Reading a nanobody interface with an HTH cro/C1-type protein

The surface that this nanobody covers is a mostly helical patch of an HTH cro/C1-type domain-containing protein, where small hydrophobic side chains lie among charged ones.

The target sequence: MQKPALTGQGSAPSDGQVTILPPDPDLTALRVVLARLRAERGWTFDELADHSGLARRTLIDLEHGRTTGSVTTWHTLAHTFDVPIEHFLSALCDDHTPPGTTTA

The starting nanobody: QVQLQESGGGLVQAGGSLRLSCAVSGSGVRIYVRGWYRQAPGKQREFVASIFSAGFTLYRDSVKGRFTISRDNAKNTVYLQMNSLKPEDTAVYYCNALGVPYSNPRELIDYWGQGTQVTVSS

Backbone model:
């Protein structure tokens, strides 16, 4: 959507510049990565809680999409599963082109 | 509804190679990860490999360096290249996809193929 060209009354400045807002994150992809990593290990939520130190309810809410989780939470999960933290962060771009990969 | 059809199984001597294919079809579901599981007689189904939509892969430790998962998005197909096969790789190999129905985006649903037999003789 182009930034609105001049609005209503008065001498609003010309707004011919195009502003492209960042895409929304794919939060579903994030919880899919969590679900698959837990399934790969064959862990229950209780076992994941034991390995991560996070509360069982926190983990259930994350995987079911009730909460998004904090940066601290995803850092803990990346270490728990021993995977690069980028596995979680790159999932946020599942439904659009990731930044820094488009033709410059 | 998602349908998965495996092909490429068969009998091979130890040290040999096979390439499994899985065609993924259907609508109404966004597929986030595709992969392979296997089940030997009398054993539980076990994870083999997965490839996520973002492109990163996961492998069971015992197959790392021998198996390679890949995809062809134009054909909606996932592949498992199996090299240096061992008798312990003998199993029925199942294609798997994890997806989210557009009608209920809080659900994560596993879809399974019917399986293809891989037999590695010594």

Every structure and every effect on binding here is a computer prediction, and none is measured. Residues are numbered sequentially along each chain, without an antibody numbering scheme.

One target helix presents T28, A29, R31, V32, V33, R36, L37 and E40, with H87 nearby and D26, D94 and D95 in flanking loops. Replacements are always in the binder, and the starting design is the initial running best.

D110, in CDR3, forms a salt bridge with target R36. Is the D110W variant predicted to bind less well than the running best? No, about as well. The tryptophan packs against target R36 and A39, while binder S50 gains a hydrogen bond to R36 and binder Y37 loses one. Packing may make up for the missing charge pair. D110 stays.

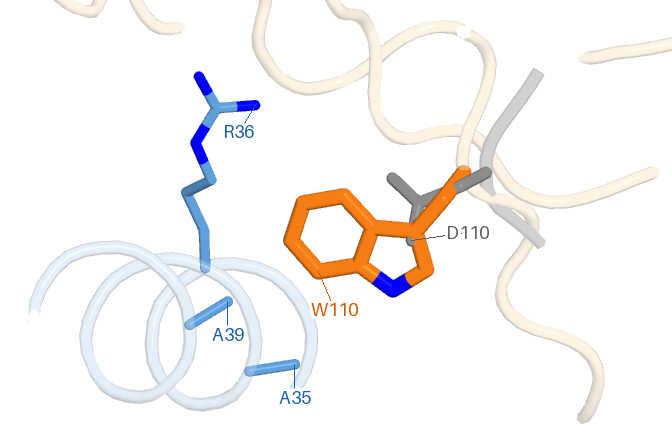
D110W beside target A35, R36 and A39, with the old side chain gray, the new one orange and target residues blue. Throughout, dashed lines are the polar contacts of just the one model drawn; a bond that most other predictions lack is treated as absent in the text.

Binder V33, in CDR1, and L98, in CDR3, both rest against target R36. Is V33E+L98D a tighter or a looser binder in prediction? Far looser, with no reliable pose. Acids might seem natural partners for arginine, but burying them costs water contacts and may spoil the packing around it. Neither replacement can be blamed alone.

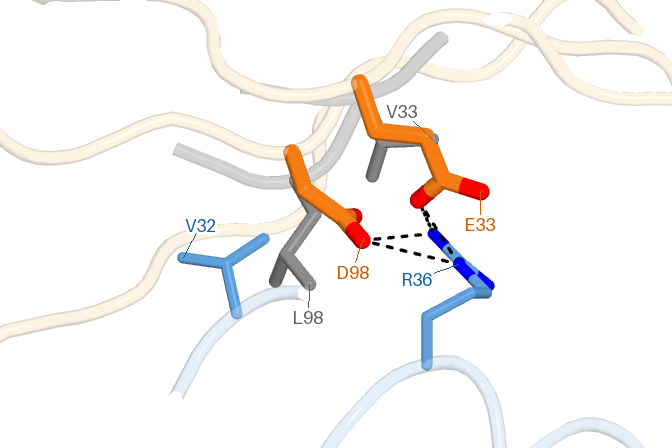
V33E+L98D with target V32 and R36.

L98I changes the branching of that same leucine against target R36. Does predicted binding rise? No, it stays flat. Isoleucine touches target V32 as well as R36, though binder D110 loses its salt bridge. Either hydrophobic shape seems to serve, and L98 stays.

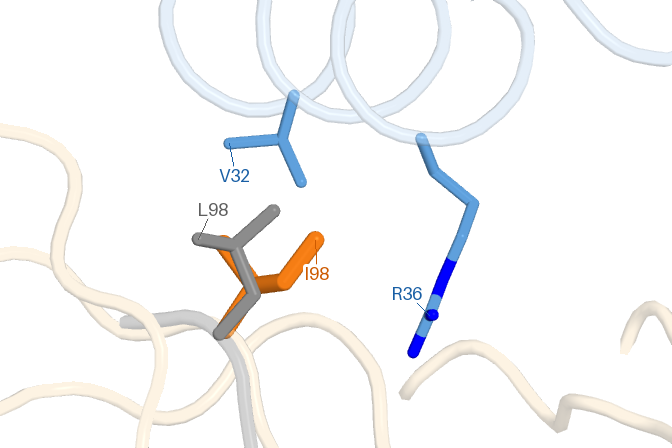
L98I with target V32 and R36.

Y32, in CDR1, hydrogen-bonds to target D26 and packs against it and target T28, A29, V32 and D94. R106, in CDR3, has a backbone hydrogen bond to target R31. Is Y32R+R106Y expected to bind less well? Yes, far less well, and it finds no dependable pose. Losing the tyrosine's broad contact is a plausible cause, although the two replacements are not separated.

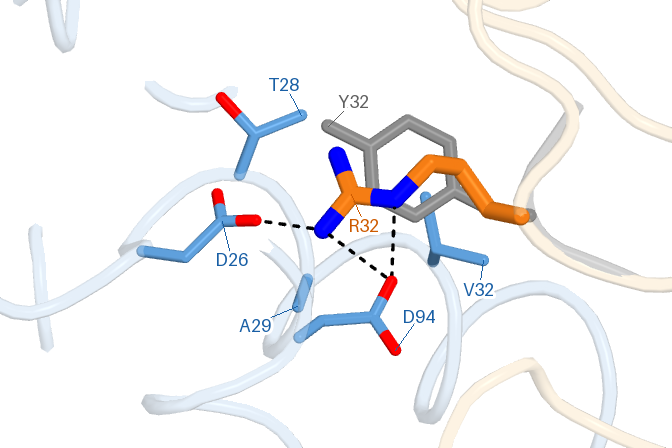
Y32R with target D26, T28, A29, V32 and D94.

In CDR3, L98 lies against target R36 and L108 against target V32. Does L98D+L108D come out tighter or looser in the model? Looser, and its placement is uncertain. Short, charged aspartates are probably poor substitutes for leucines covering nonpolar surface.

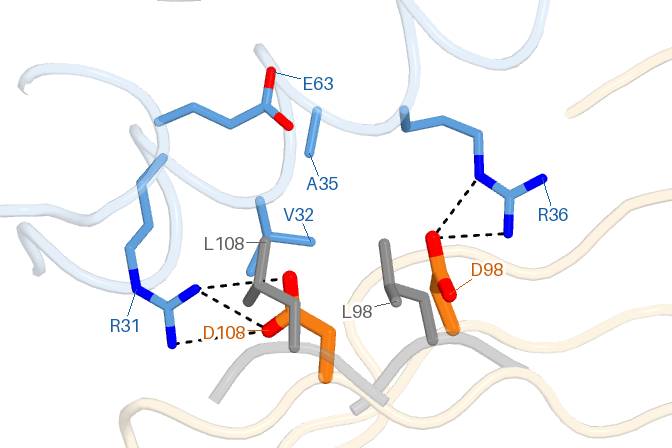
L98D+L108D with target R31, V32, A35 and R36.

R106H+D110G alters the residue whose backbone bonds to target R31 and the one paired with target R36. Does computed binding rise? No, it holds level. Histidine only grazes target R31 and H64, glycine makes no lasting contact, and binder A54 gains a backbone hydrogen bond to target D94. Again the D110 salt bridge looks dispensable. The pair is not kept.

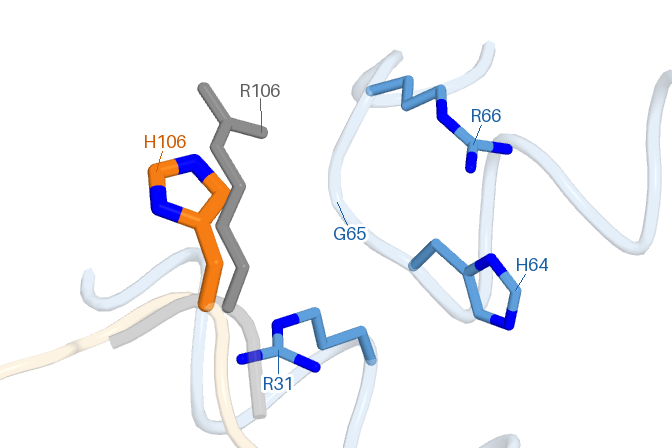
R106H with target R31, H64, G65 and R66.

V33R replaces only the binder valine that packs on target R36. Is this variant predicted to bind less well? Yes, by a wide margin, with no trustworthy pose. A long positive side chain would probably both crowd and repel the target's arginine.

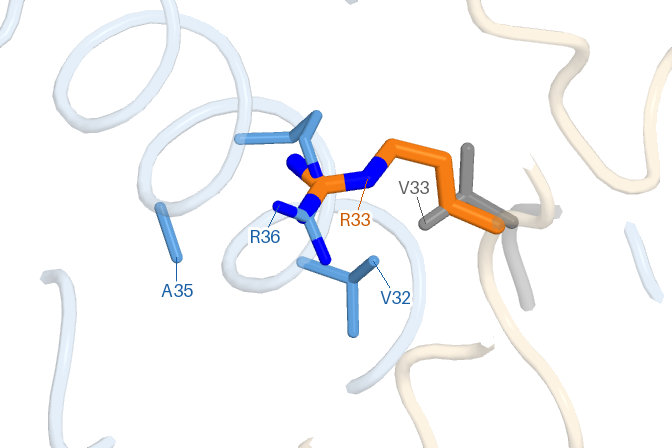
V33R, laid onto the earlier design's pose, with target V32, A35 and R36.

V100, in CDR3, just brushes target T28 and V32. Is V100L expected to be tighter or looser? Neither; it roughly matches the running best. Leucine barely reaches target T28, and binder Y32 loses its contacts with target D94 and its hydrogen bond to D26. The extra carbon apparently finds little to fill, so V100 stays.

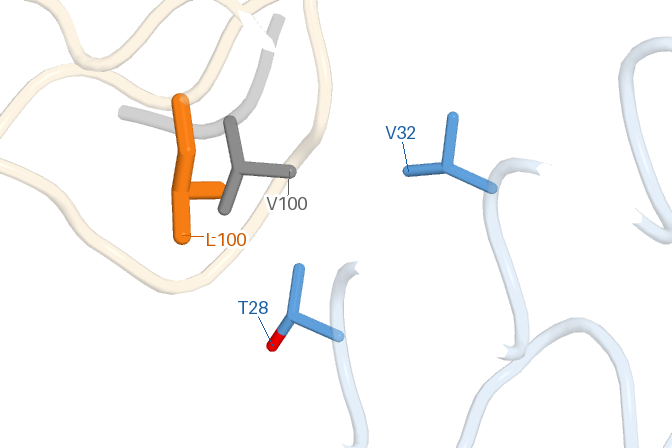
V100L with target T28 and V32.

Binder Y32 spans the patch around target D26 and A29, while F56, in CDR2, packs on target V33 and H87. Does modelled binding rise after Y32K+F56Y? No, it falls, and the pose is unreliable. Lysine could pair with nearby aspartates but cannot reproduce a flat ring, though the new hydroxyl at position 56 may also contribute.

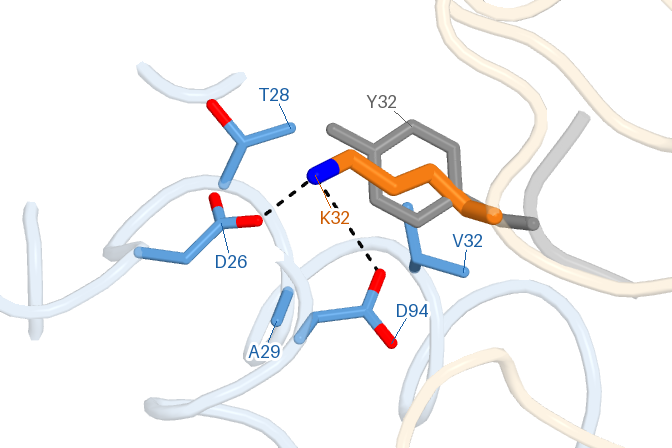
Y32K with target D26, T28, A29, V32 and D94.

F56Q+R106Q puts glutamine in place of the ring on target V33 and H87 and of the arginine beside target R31. Is it predicted to bind less well? No, about equally. Q56 still packs on target H87 and hydrogen-bonds to target S90, while Q106 keeps the backbone bond, which needs no particular side chain. Both sites seem tolerant, but the pair is not kept.

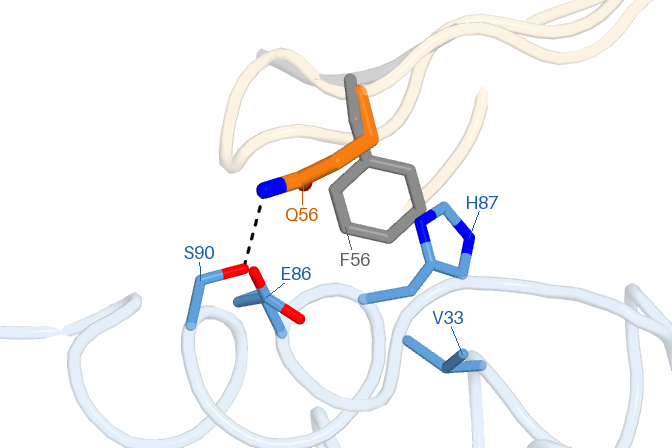
F56Q with target V33, E86, H87 and S90.

E107, in CDR3, has no steady contact with the target. Is E107Y tighter or looser in prediction? Neither. Tyrosine makes no lasting contact either, which likely explains the indifference, and E107 stays.

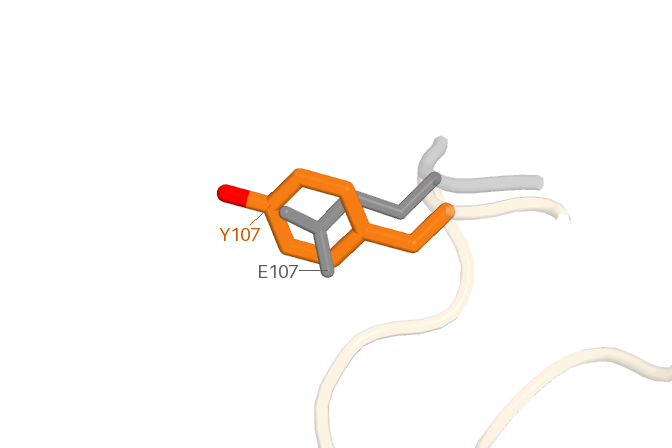
E107Y, with no target residue close enough to be drawn.

Y32Q+V33M changes the CDR1 neighbours that cover the patch around target A29 and the side of target R36. Does expected binding rise? No, it falls steeply, leaving no credible pose. Two flexible side chains may fit poorly where a ring and a compact branch sat, but their shares cannot be told apart here.

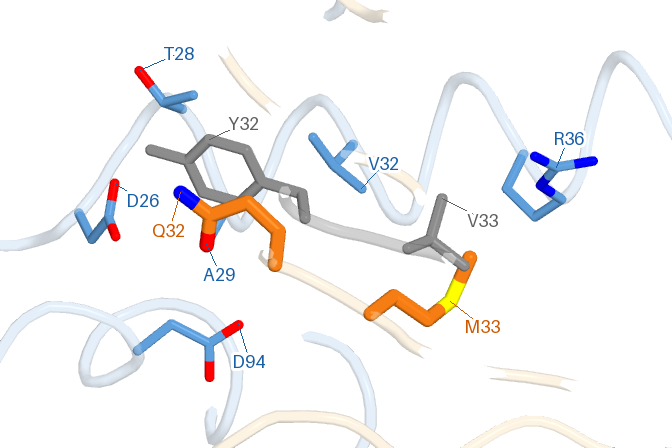
Y32Q+V33M with target D26, T28, A29, V32, R36 and D94.

S53, in CDR2, scarcely touches target D94, and binder R106 bonds through its backbone to target R31. Is S53G+R106L predicted to bind less well? No, it binds better in the model and becomes the running best. Glycine still only grazes target D94, and leucine keeps the backbone bond. The contacts do not explain the gain, and neither replacement can claim it alone.

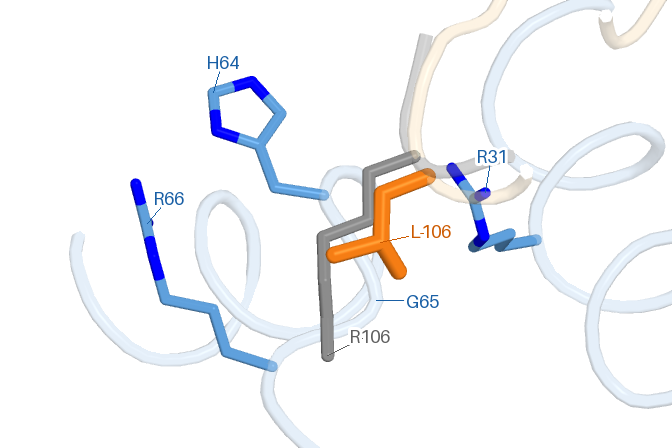
R106L with target R31, H64, G65 and R66.

F52, in CDR2, packs on target V33 and R36, and the new L106 has the backbone bond to target R31. Is F52P+L106Y computed to be tighter or looser? Looser, with no settled pose. Proline removes the ring and constrains the backbone, a plausible cause. Yet tyrosine at 106 has now appeared in two weakened variants, so it cannot be cleared.

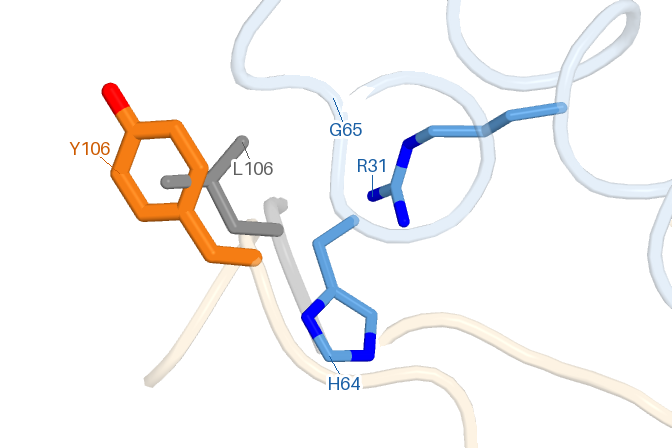
L106Y with target R31, H64 and G65.

In the running best, binder F56 lies on target H87 and binder L108 on target R31 and V32. Does predicted binding rise after F56W+L108F? No, it is about unchanged. Tryptophan keeps the H87 contact and phenylalanine reaches target A35 too, but binder L106 loses its backbone bond. Larger rings seem to fit without net benefit and are not kept.

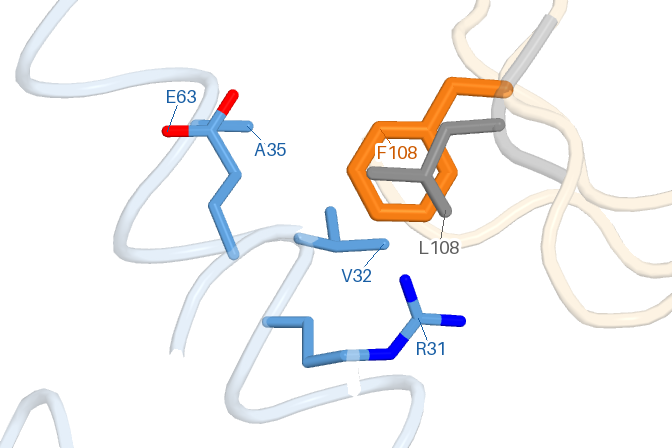
L108F with target R31, V32, A35 and E63.

L58, in CDR2, packs against target L37. Is L58T expected to bind less well than the running best? No, far better, and it becomes the new running best. Threonine hydrogen-bonds to target E40. Binder S50 gains a hydrogen bond to target R36 as binder Y37 loses one, and binder V33 packs on R36. A small hydroxyl side chain probably suits the neighbouring carboxylate better than leucine does. The same S50 bond appeared with D110W without a gain, so it is unlikely to be the whole explanation.

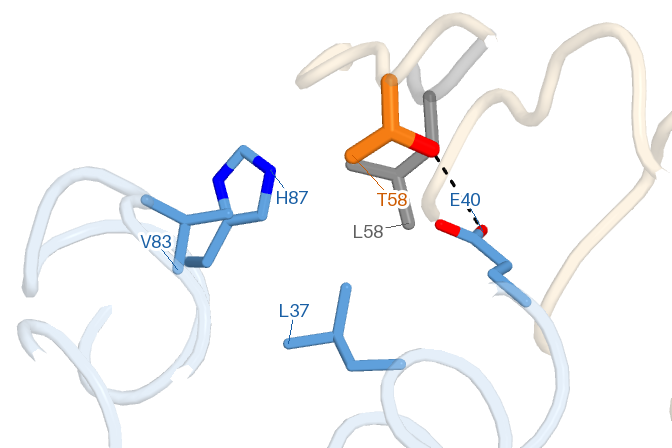
L58T with target L37, E40, V83 and H87.

S50, in CDR2, now hydrogen-bonds to both target R36 and E40. Is S50F a tighter or a looser binder in the model? Much looser. Phenylalanine packs against both residues, and binder T58 also packs on E40, but the ring cannot supply serine's hydrogen bonds. Covering charged groups without satisfying them is probably costly.

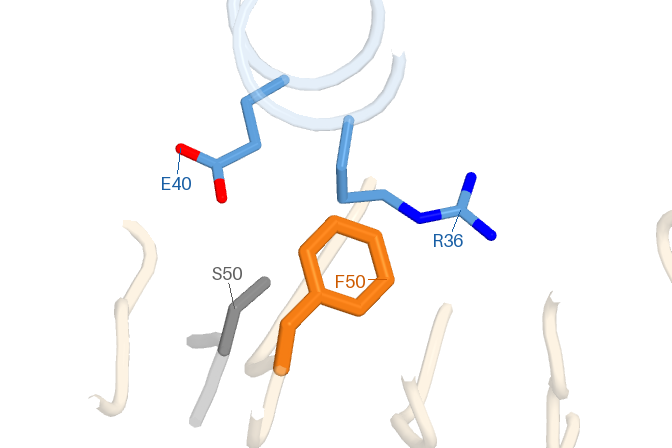
S50F with target R36 and E40.

Binder Y32 still hydrogen-bonds to target D26 and packs on target T28, A29, V32 and D94. Does computed binding rise after Y32Q alone? No, it falls. Glutamine retains only the packing on target A29 and V32, while binder R30 gains a salt bridge to target D26 and loses its hydrogen bond to the D94 backbone. The ring's broad coverage seems to matter, consistent with every earlier replacement here.

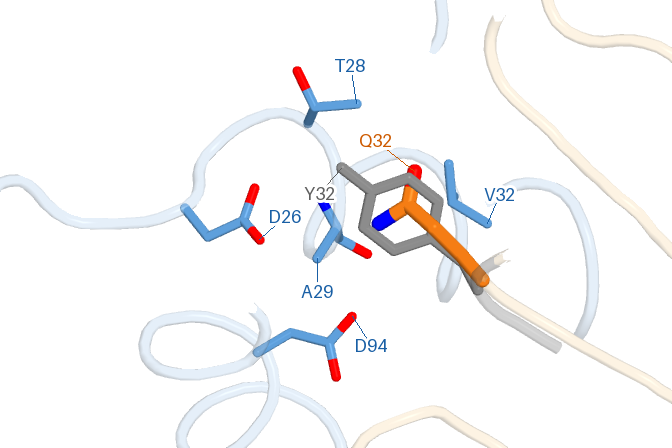
Y32Q with target D26, T28, A29, V32 and D94.

Binder L106 by now makes only glancing contact with target R31 and H64. Is L106G predicted to bind less well? No, about as well. Glycine barely touches target R31, and binder Y32 loses its hydrogen bond to target D26. The leucine side chain appears to add little directly, but it stays.

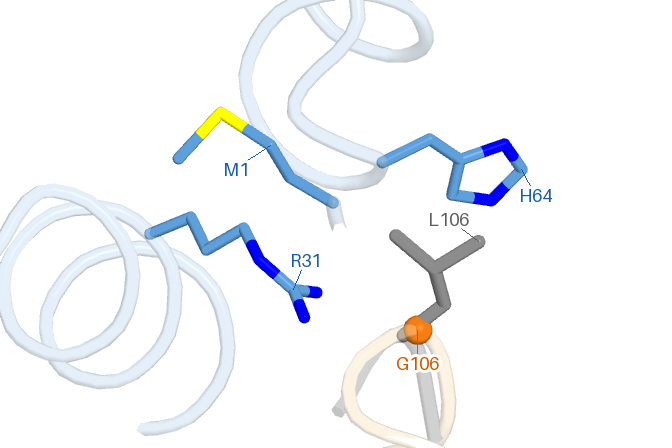
L106G with target M1, R31 and H64.

The best design overall is S53G+L58T+R106L, predicted to bind far better than the start and with a confidently modelled interface.

Its sequence: QVQLQESGGGLVQAGGSLRLSCAVSGSGVRIYVRGWYRQAPGKQREFVASIFGAGFTTYRDSVKGRFTISRDNAKNTVYLQMNSLKPEDTAVYYCNALGVPYSNPLELIDYWGQGTQVTVSS

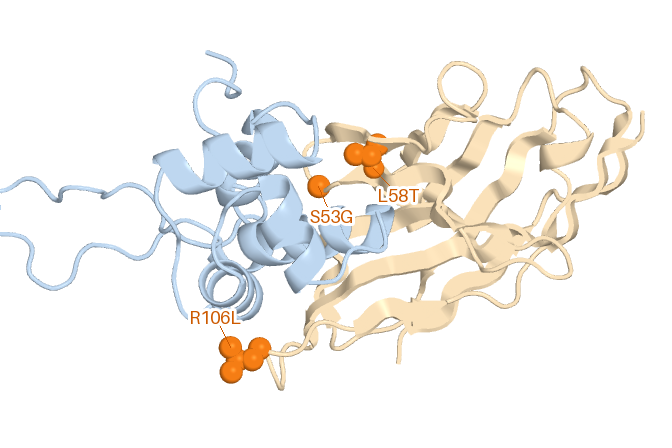
The whole final complex, with the target pale blue, the binder pale orange and side chains that differ from the start as orange spheres.

What does this target want from a binder? The predictions favor small hydroxyl side chains at binder positions 50 and 58, with serine bonding to target R36 and E40 and threonine to E40. Around target R36, V32 and V33 they favor nonpolar packing: a compact valine at binder 33, leucine or isoleucine at 98 and, on the evidence of paired replacements only, phenylalanine at 52 and a hydrophobic residue at 108. At binder 32 they favor tyrosine, spread over target T28, A29, V32 and D94. Binder R30, against target D94 and D95, and N96, bonded to target R36, also contribute contacts but are untested.

Binder positions 56, 100, 107 and 110 tolerate the replacements that give a settled pose, as does 106, where tyrosine remains in doubt. The predictions argue against a bulky ring at 50, against trading the ring at 32 for a flexible polar side chain, and against charges at 33, 98 and 108, even where an opposite charge on the target looks inviting.